Nanobody substitutions against a bacterial transposase

The target, a bacterial IS116/IS110/IS902 transposase C-terminal domain-containing protein: MHLIPQSKLAQNIQSITGFGIICATELAAEIGTISRFASEPALARYIGMAPLDNSSGVYSGTKAGKQINRRAKAAMMTAVARHYYHTPQSKEYYLKKRAEGKKHNQAVRSLGRHITRVIWSLVKHDKFYVERVNLKESA

The starting nanobody: QVQLVESGGGLVRTGGSLRLSCAASGSTFGYYHTKWYRQAPGLQREWIATIYFNGRTEYASSVEGRFTGSRENEETVYLYLNNLEPEDTAVYYCEVLVLETDKTYWGQGTQVTVSS

Modelled complex:
Amino acid sequence: MHLIPQSKLAQNIQSITGFGIICATELAAEIGTISRFASEPALARYIGMAPLDNSSGVYSGTKAGKQINRRAKAAMMTAVARHYYHTPQSKEYYLKKRAEGKKHNQAVRSLGRHITRVIWSLVKHDKFYVERVNLKESA
Amino acid sequence: QVQLVESGGGLVRTGGSLRLSCAASGSTFGYYHTKWYRQAPGLQREWIATIYFNGRTEYASSVEGRFTGSRENEETVYLYLNNLEPEDTAVYYCEVLVLETDKTYWGQGTQVTVSS
């Protein structure tokens, strides 16, 4: 019996404060690869961090990418709720949203929208980092 | 809406040390990578260090062992320059990549001069 290595996506997600091994592994498993999403907003919608209204569009093309993954949303909400306790700018953002009248889950989801963009960029630059190492050897 | 302030450059004798800082203010949520570059007049800009948002570091071989990068807090990254030599004389720049926006910002540069 041997342990399955944690995916690169899970490693990148786990590097975010508050995203422990359980939530990071669950998110990575539910997302699969970031390349299956045409854009960062598509990922945000899939993991339940996108606003519900107007942005969900009336487009009825391919259905597979429009569904909210409820397990991913639950893991994301849990991790972001842990995240803001330990991250000063995120805590300030959360408190600002609460002062504006947002309920706890609304504030966490709103912060989660920003963290989704961070996840997207981390995976994107990890890919570029590997390529830059190869280019560094030839430059 | 990110503003960078570099500081810590100056004149130092061979073998001396300096601490450069790069302070990033604005809505970064603390998730940004900082890269340090240097450029002597007439030469190409040279990458020397990366400090990732989580504090992990990487160094060019030309400075590894002498320079140390660290993240002080959500806004400030330091680069400690030790055992400086005249060939380290350059303008030092920080580059910040803000992960949320995928946007890159550059500092104005700070001069480091190493005298023999």

The site is mostly helical, with the target's H83, Q89 and H114 to H125 beside a loop holding I16 and T17. All structures and effects on binding are computational calls from a structure prediction model, not measurements. Numbering is sequential along each chain, not an antibody scheme. Substitutions are always in the nanobody, and each design is built on and compared with the best design so far.

In CDR1, F29 packs against the target's S90, Y93, L111 and H114, with a backbone hydrogen bond to Q89. Y59 in CDR2 has no steady contact. Is F29W/Y59D better, worse or the same for binding?

Prediction: Worse. W29 keeps three packing partners but loses S90 and Q89, and nanobody Y31 loses its bond to the target's T17 backbone. The larger ring may shift CDR1, though D59, still out of contact, could contribute.

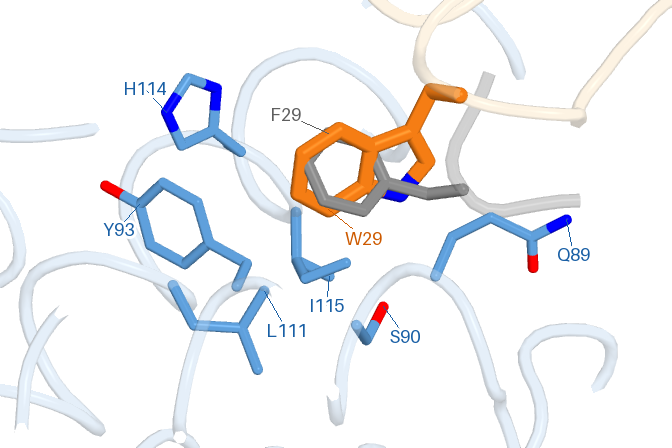
F29W near target Q89, Y93, L111 and H114, with the old side chain gray, the new one orange and target residues blue. Only one of the repeated predictions is pictured each time, with dashes for its possible hydrogen bonds; some don't hold up in repeat predictions, and the text doesn't count them.

R56 in CDR2 has no steady contact, and L97 in CDR3 rests on the target's H125. Is R56S/L97R likely to reinforce the interaction?

Prediction: Yes, likely reinforced, and both substitutions carry forward. S56 grazes the target's Y129 and R97 hydrogen-bonds to S121, although nanobody D102 loses its salt bridge to K124. Either substitution could account for the gain.

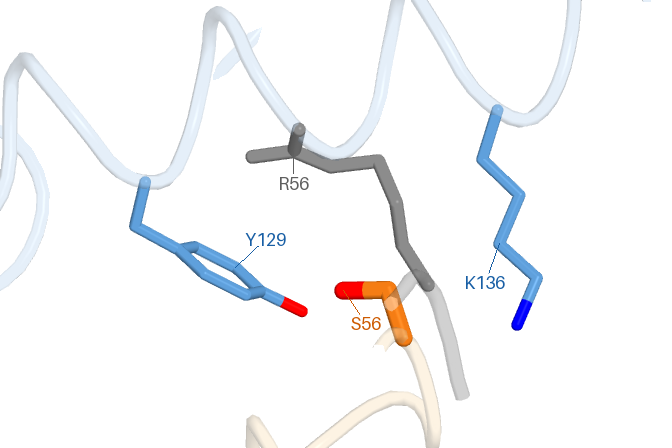
R56S near target Y129 and K136.

F53 in CDR2 packs on the target's L122, while E100 in CDR3 hydrogen-bonds to H114 and leans on R117. What is the effect of F53H/E100D on binding?

Prediction: Strongly negative. The model finds no reliable placement. A more polar ring and a shorter acid may weaken two contacts at once, but their effects cannot be separated.

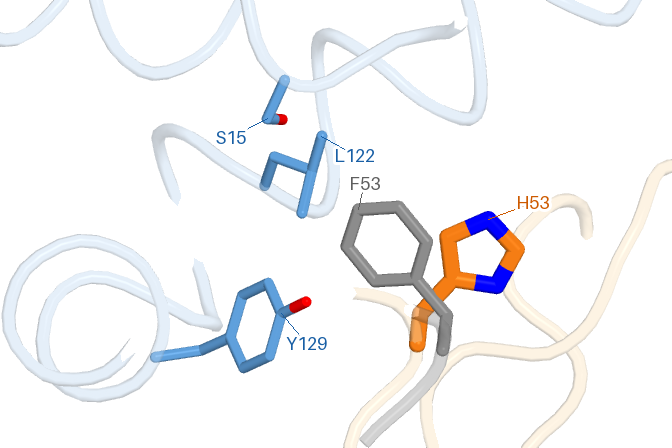
F53H overlaid on the earlier pose, near target S15, L122 and Y129.

S27 in CDR1 has no steady contact, Y52 in CDR2 packs on the target's Y129, and D102 brushes H125. Does binding survive S27G/Y52R/D102Y intact?

Prediction: No, it weakens sharply, leaving no dependable pose. Losing the tyrosine pairing or crowding H125 could be responsible.

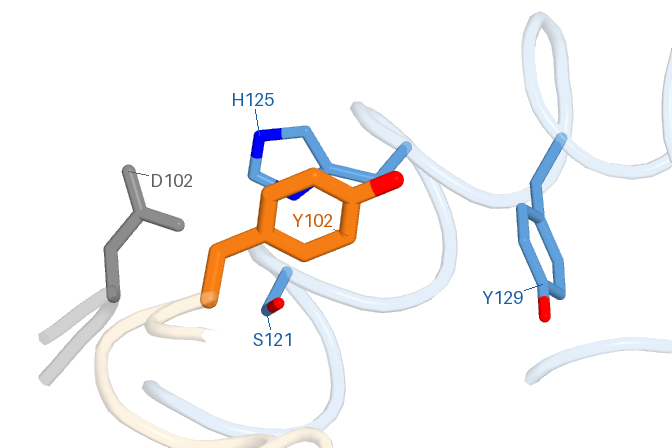
D102Y near target S121, H125 and Y129.

Y52 lies against the target's Y129. L99 in CDR3 packs on V118, and its backbone bonds to S121. Is Y52R/L99H harmful or helpful?

Prediction: Very harmful, apparently. The complex is uncertain. Histidine may suit the nonpolar V118 poorly, and Y52R, shared with the previous design, is also suspect.

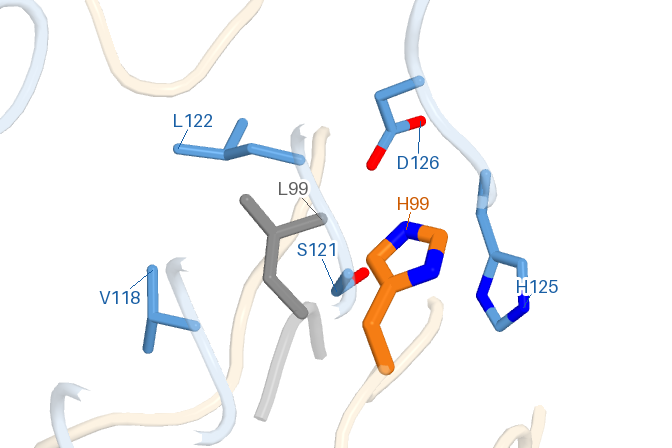
L99H overlaid on the earlier pose, near target V118, S121 and L122.

R97 hydrogen-bonds to the target's S121, E100 meets H114 and R117, and T101 has no steady contact. R97L/E100D/T101S: keep or toss?

Prediction: Keep; binding improves, and all three carry forward. The restored L97 packs on the target's H125, D100 bonds to H114 and forms a salt bridge with R117, and nanobody D102 regains K124. S101 makes no steady contact. Two salt bridges plausibly help CDR3 sit on this basic helix, though no single substitution earns the credit.

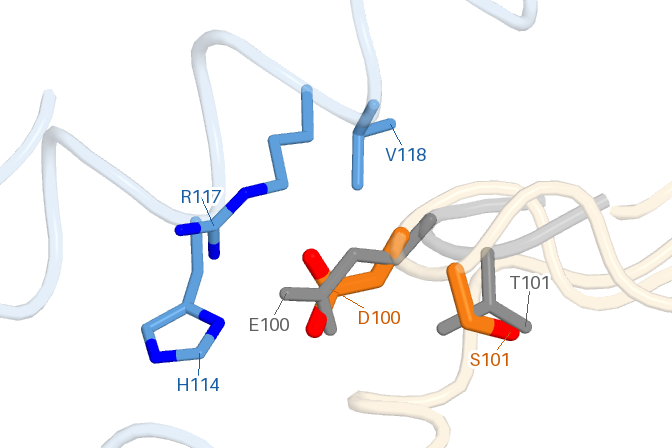
E100D/T101S near target H114, R117 and V118.

G26 and S27 in CDR1 skim the target's Q89, and L97 packs on H125. Is G26N/S27E/L97P better, worse or the same?

Prediction: Far worse, with no trustworthy pose. Proline restricts the backbone and removes a hydrogen-bond donor, so it may distort CDR3. Losing the flexible glycine could also matter.

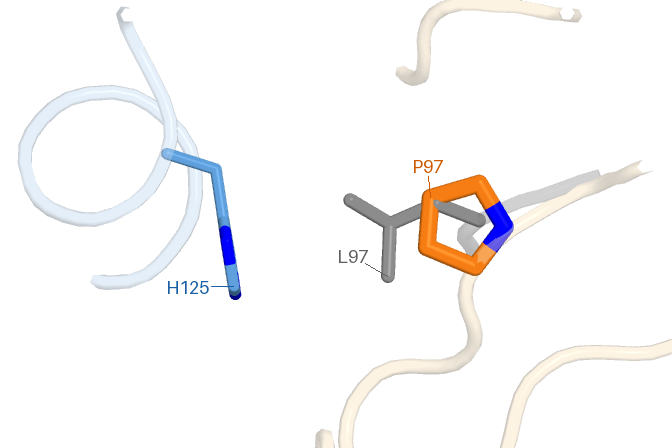
L97P overlaid on the earlier pose, near target H125.

G26 lightly touches the target's Q89, while D100 holds H114 and R117. Is G26T/D100S likely to reinforce the interaction?

Prediction: No, likely undermined severely. T26 still only grazes Q89. S100 loses the hydrogen bond and salt bridge, and nanobody L99 loses its backbone bond to the target's S121. Removing the charge that paired with R117 is the likeliest explanation.

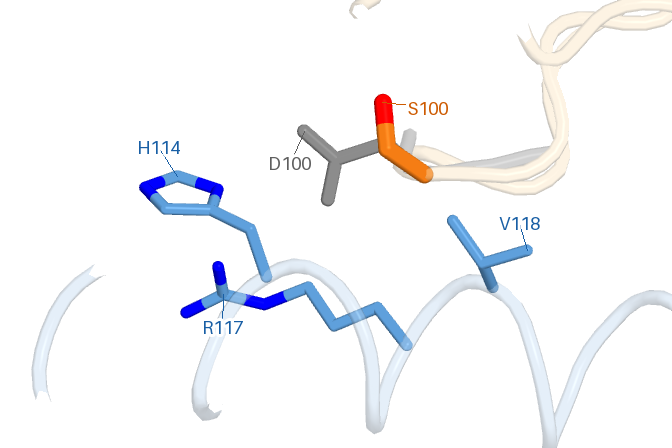
D100S near target H114, R117 and V118.

F29 sits among the target's Y93, L111 and H114. Y31 in CDR1 packs on I16, H83 and V118 and bonds to the T17 backbone, while D102 pairs with K124 and H125. What does F29W/Y31F/D102Y do to binding?

Prediction: The effect is strongly negative, and the placement is unresolved. Removing a hydroxyl and a charge may compound the cost of the larger ring at 29.

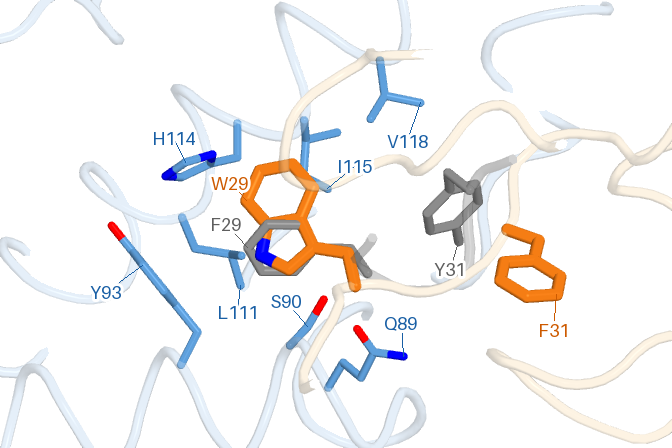
F29W/Y31F overlaid on the earlier pose, near target Y93, L111, H114 and V118.

F29 packs against the target's Y93 and L111, F53 covers S15 and L122, and E58 in CDR2 has no steady contact. Does binding survive F29K/F53L/E58M intact?

Prediction: No, it weakens greatly, with no convincing complex. Two aromatic rings go, and a charged lysine probably fits the largely nonpolar pocket at 29 poorly.

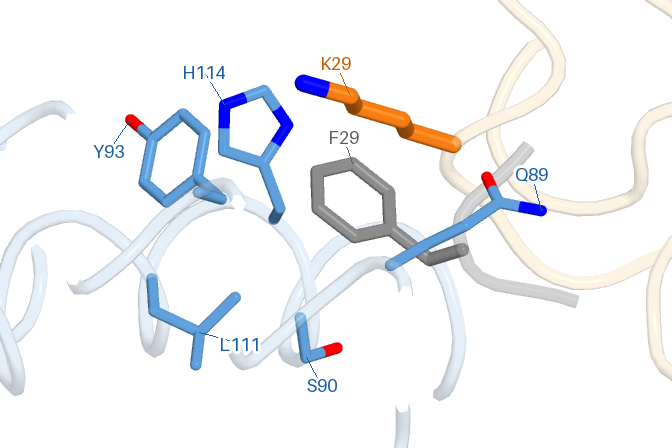
F29K overlaid on the earlier pose, near target Y93, L111 and H114.

F53 contacts the target's S15 and L122, and D102 has a salt bridge to K124 and a hydrogen bond to H125. Is F53L/D102I harmful or helpful?

Prediction: Very harmful, apparently. No pose is secure. Isoleucine can make neither polar interaction, and leucine may fit less well than a flat ring.

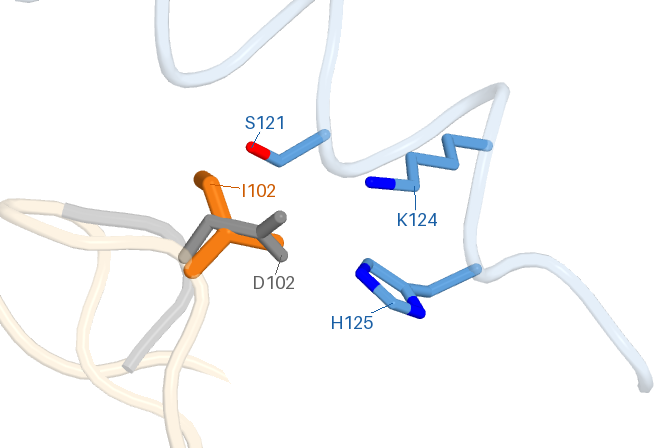
D102I overlaid on the earlier pose, near target S121, K124 and H125.

Y31 reaches the target's I16, T17, H83 and V118, and D100 engages H114 and R117. Y31L/D100Y: keep or toss?

Prediction: Toss; binding worsens drastically, and the model cannot settle on a placement. Leucine lacks the hydroxyl that reached T17 and tyrosine lacks the charge for R117, so both may contribute.

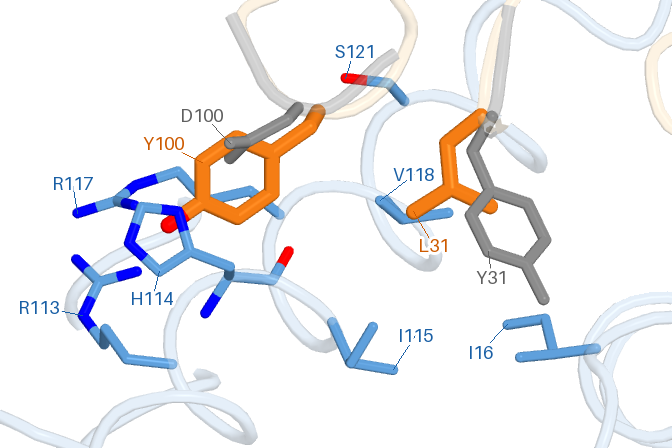
Y31L/D100Y overlaid on the earlier pose, near target I16, H114, R117 and V118.

K35 in CDR1 lies near a like charge, the target's K127, while D102 pairs with K124 and H125. Is K35L/D102N better, worse or the same?

Prediction: Far worse, without a reliable pose. Any relief from repulsion seems outweighed. Asparagine keeps aspartate's size but not its charge, which points to the salt bridge, although K35L could be damaging too.

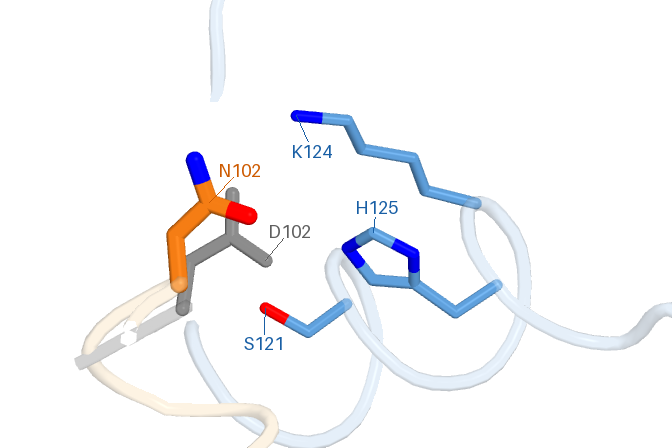
D102N overlaid on the earlier pose, near target S121, K124 and H125.

Y31 nestles among the target's I16, H83 and V118, E58 has no steady contact, and L97 rests on H125. Is Y31R/E58R/L97Y likely to reinforce the interaction?

Prediction: No, likely undermined severely. The binding mode is uncertain. Two added arginines may be unwelcome on this basic surface, especially in a partly nonpolar pocket.

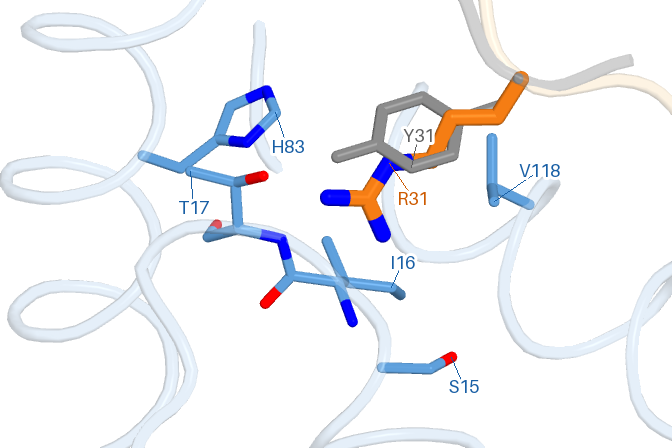
Y31R overlaid on the earlier pose, near target I16, T17, H83 and V118.

Y31 bonds to the target's T17 backbone, and D100 to H114 and R117. What is the effect of Y31F/D100E on binding?

Prediction: Negative. E100 keeps both interactions. F31 packs on the target's H83, I115 and V118 but loses I16 and T17, and nanobody T28 and F29 lose their backbone bonds to Q89 as G30 gains one. The hydroxyl probably helps position CDR1, though the longer acid may share responsibility.

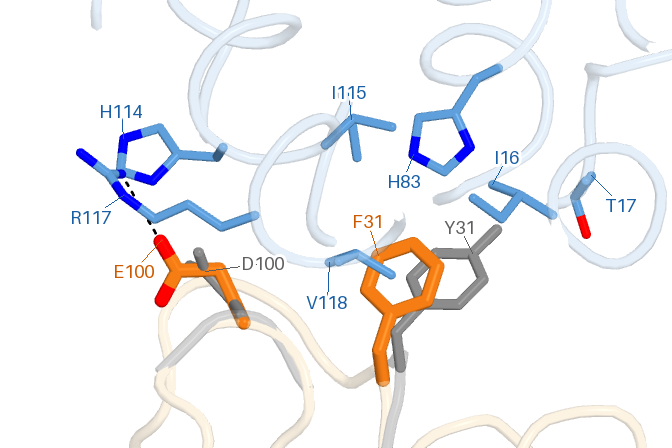
Y31F/D100E near target T17, H83, H114 and R117.

S27 grazes the target's Q89, and F53 packs on S15 and L122. Does binding survive S27N/F53H intact?

Prediction: Yes, and it improves, so both carry forward. N27 still only grazes Q89, while H53 keeps the packing and adds a hydrogen bond to S15. A polar ring plausibly suits this mixed patch. F53H fared badly earlier, with E100D and with R97 in place, so its value seems to depend on context.

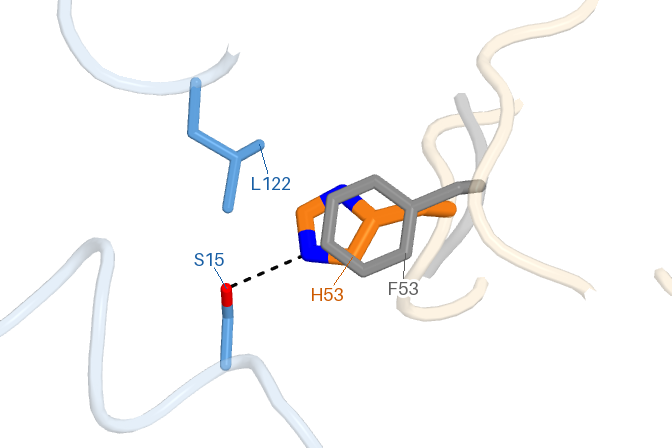
F53H near target S15 and L122.

G26 and G30 in CDR1 barely reach the target's Q89, and D100 holds H114 and R117. Is G26N/G30S/D100S harmful or helpful?

Prediction: Very harmful, apparently, with no dependable placement. Serine again removes the charge facing R117, and replacing two glycines may strain the loop.

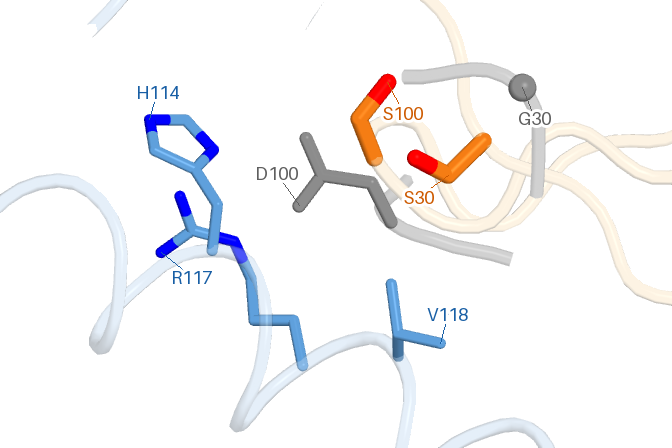
G30S/D100S overlaid on the earlier pose, near target H114, R117 and V118.

G26 brushes the target's Q89, and L97 packs on H125. G26F/L97P: keep or toss?

Prediction: Toss; binding worsens sharply, and the pose is unresolved. As before, proline at 97 accompanies the loss of G26, so either backbone change could be the cause.

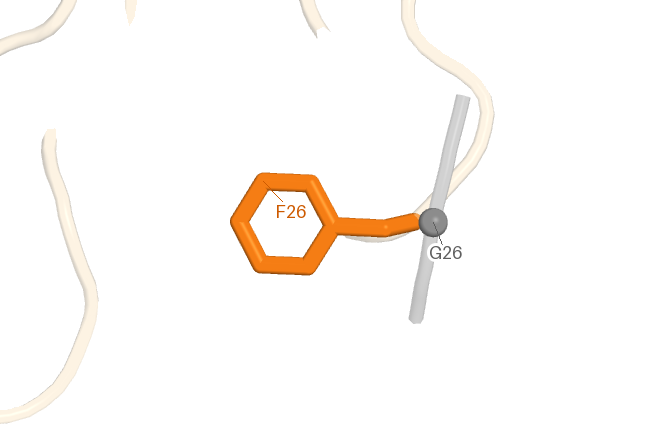
G26F overlaid on the earlier pose, with no target residue close enough to draw.

The best design overall carries S27N/F53H/R56S/E100D/T101S. It has a confidently modelled interface and is predicted to bind far better than the start.

Its sequence: QVQLVESGGGLVRTGGSLRLSCAASGNTFGYYHTKWYRQAPGLQREWIATIYHNGSTEYASSVEGRFTGSRENEETVYLYLNNLEPEDTAVYYCEVLVLDSDKTYWGQGTQVTVSS

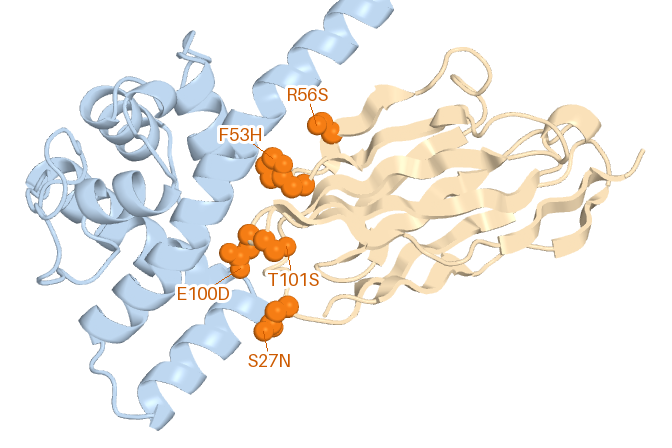
The final complex, with the target pale blue, the nanobody pale orange and side chains that differ from the start as orange spheres.

For this target, the predictions favor two aromatic anchors in CDR1: phenylalanine at 29 against the target's Y93, L111 and H114, and tyrosine at 31, whose hydroxyl reaches T17. In CDR2 they favor tyrosine at 52 on the target's Y129 and a ring at 53, with histidine able both to pack on L122 and to bond to S15. In CDR3 they favor leucines at 97 and 99 against the target's H125, V118 and L122, with aspartates at 100 and 102 facing R117 and K124.

The predictions argue against neutralizing either acid, putting positive charges in the aromatic positions, enlarging F29, replacing G26 or placing proline at 97. Every design combines substitutions, so these preferences are inferences from the overall pattern.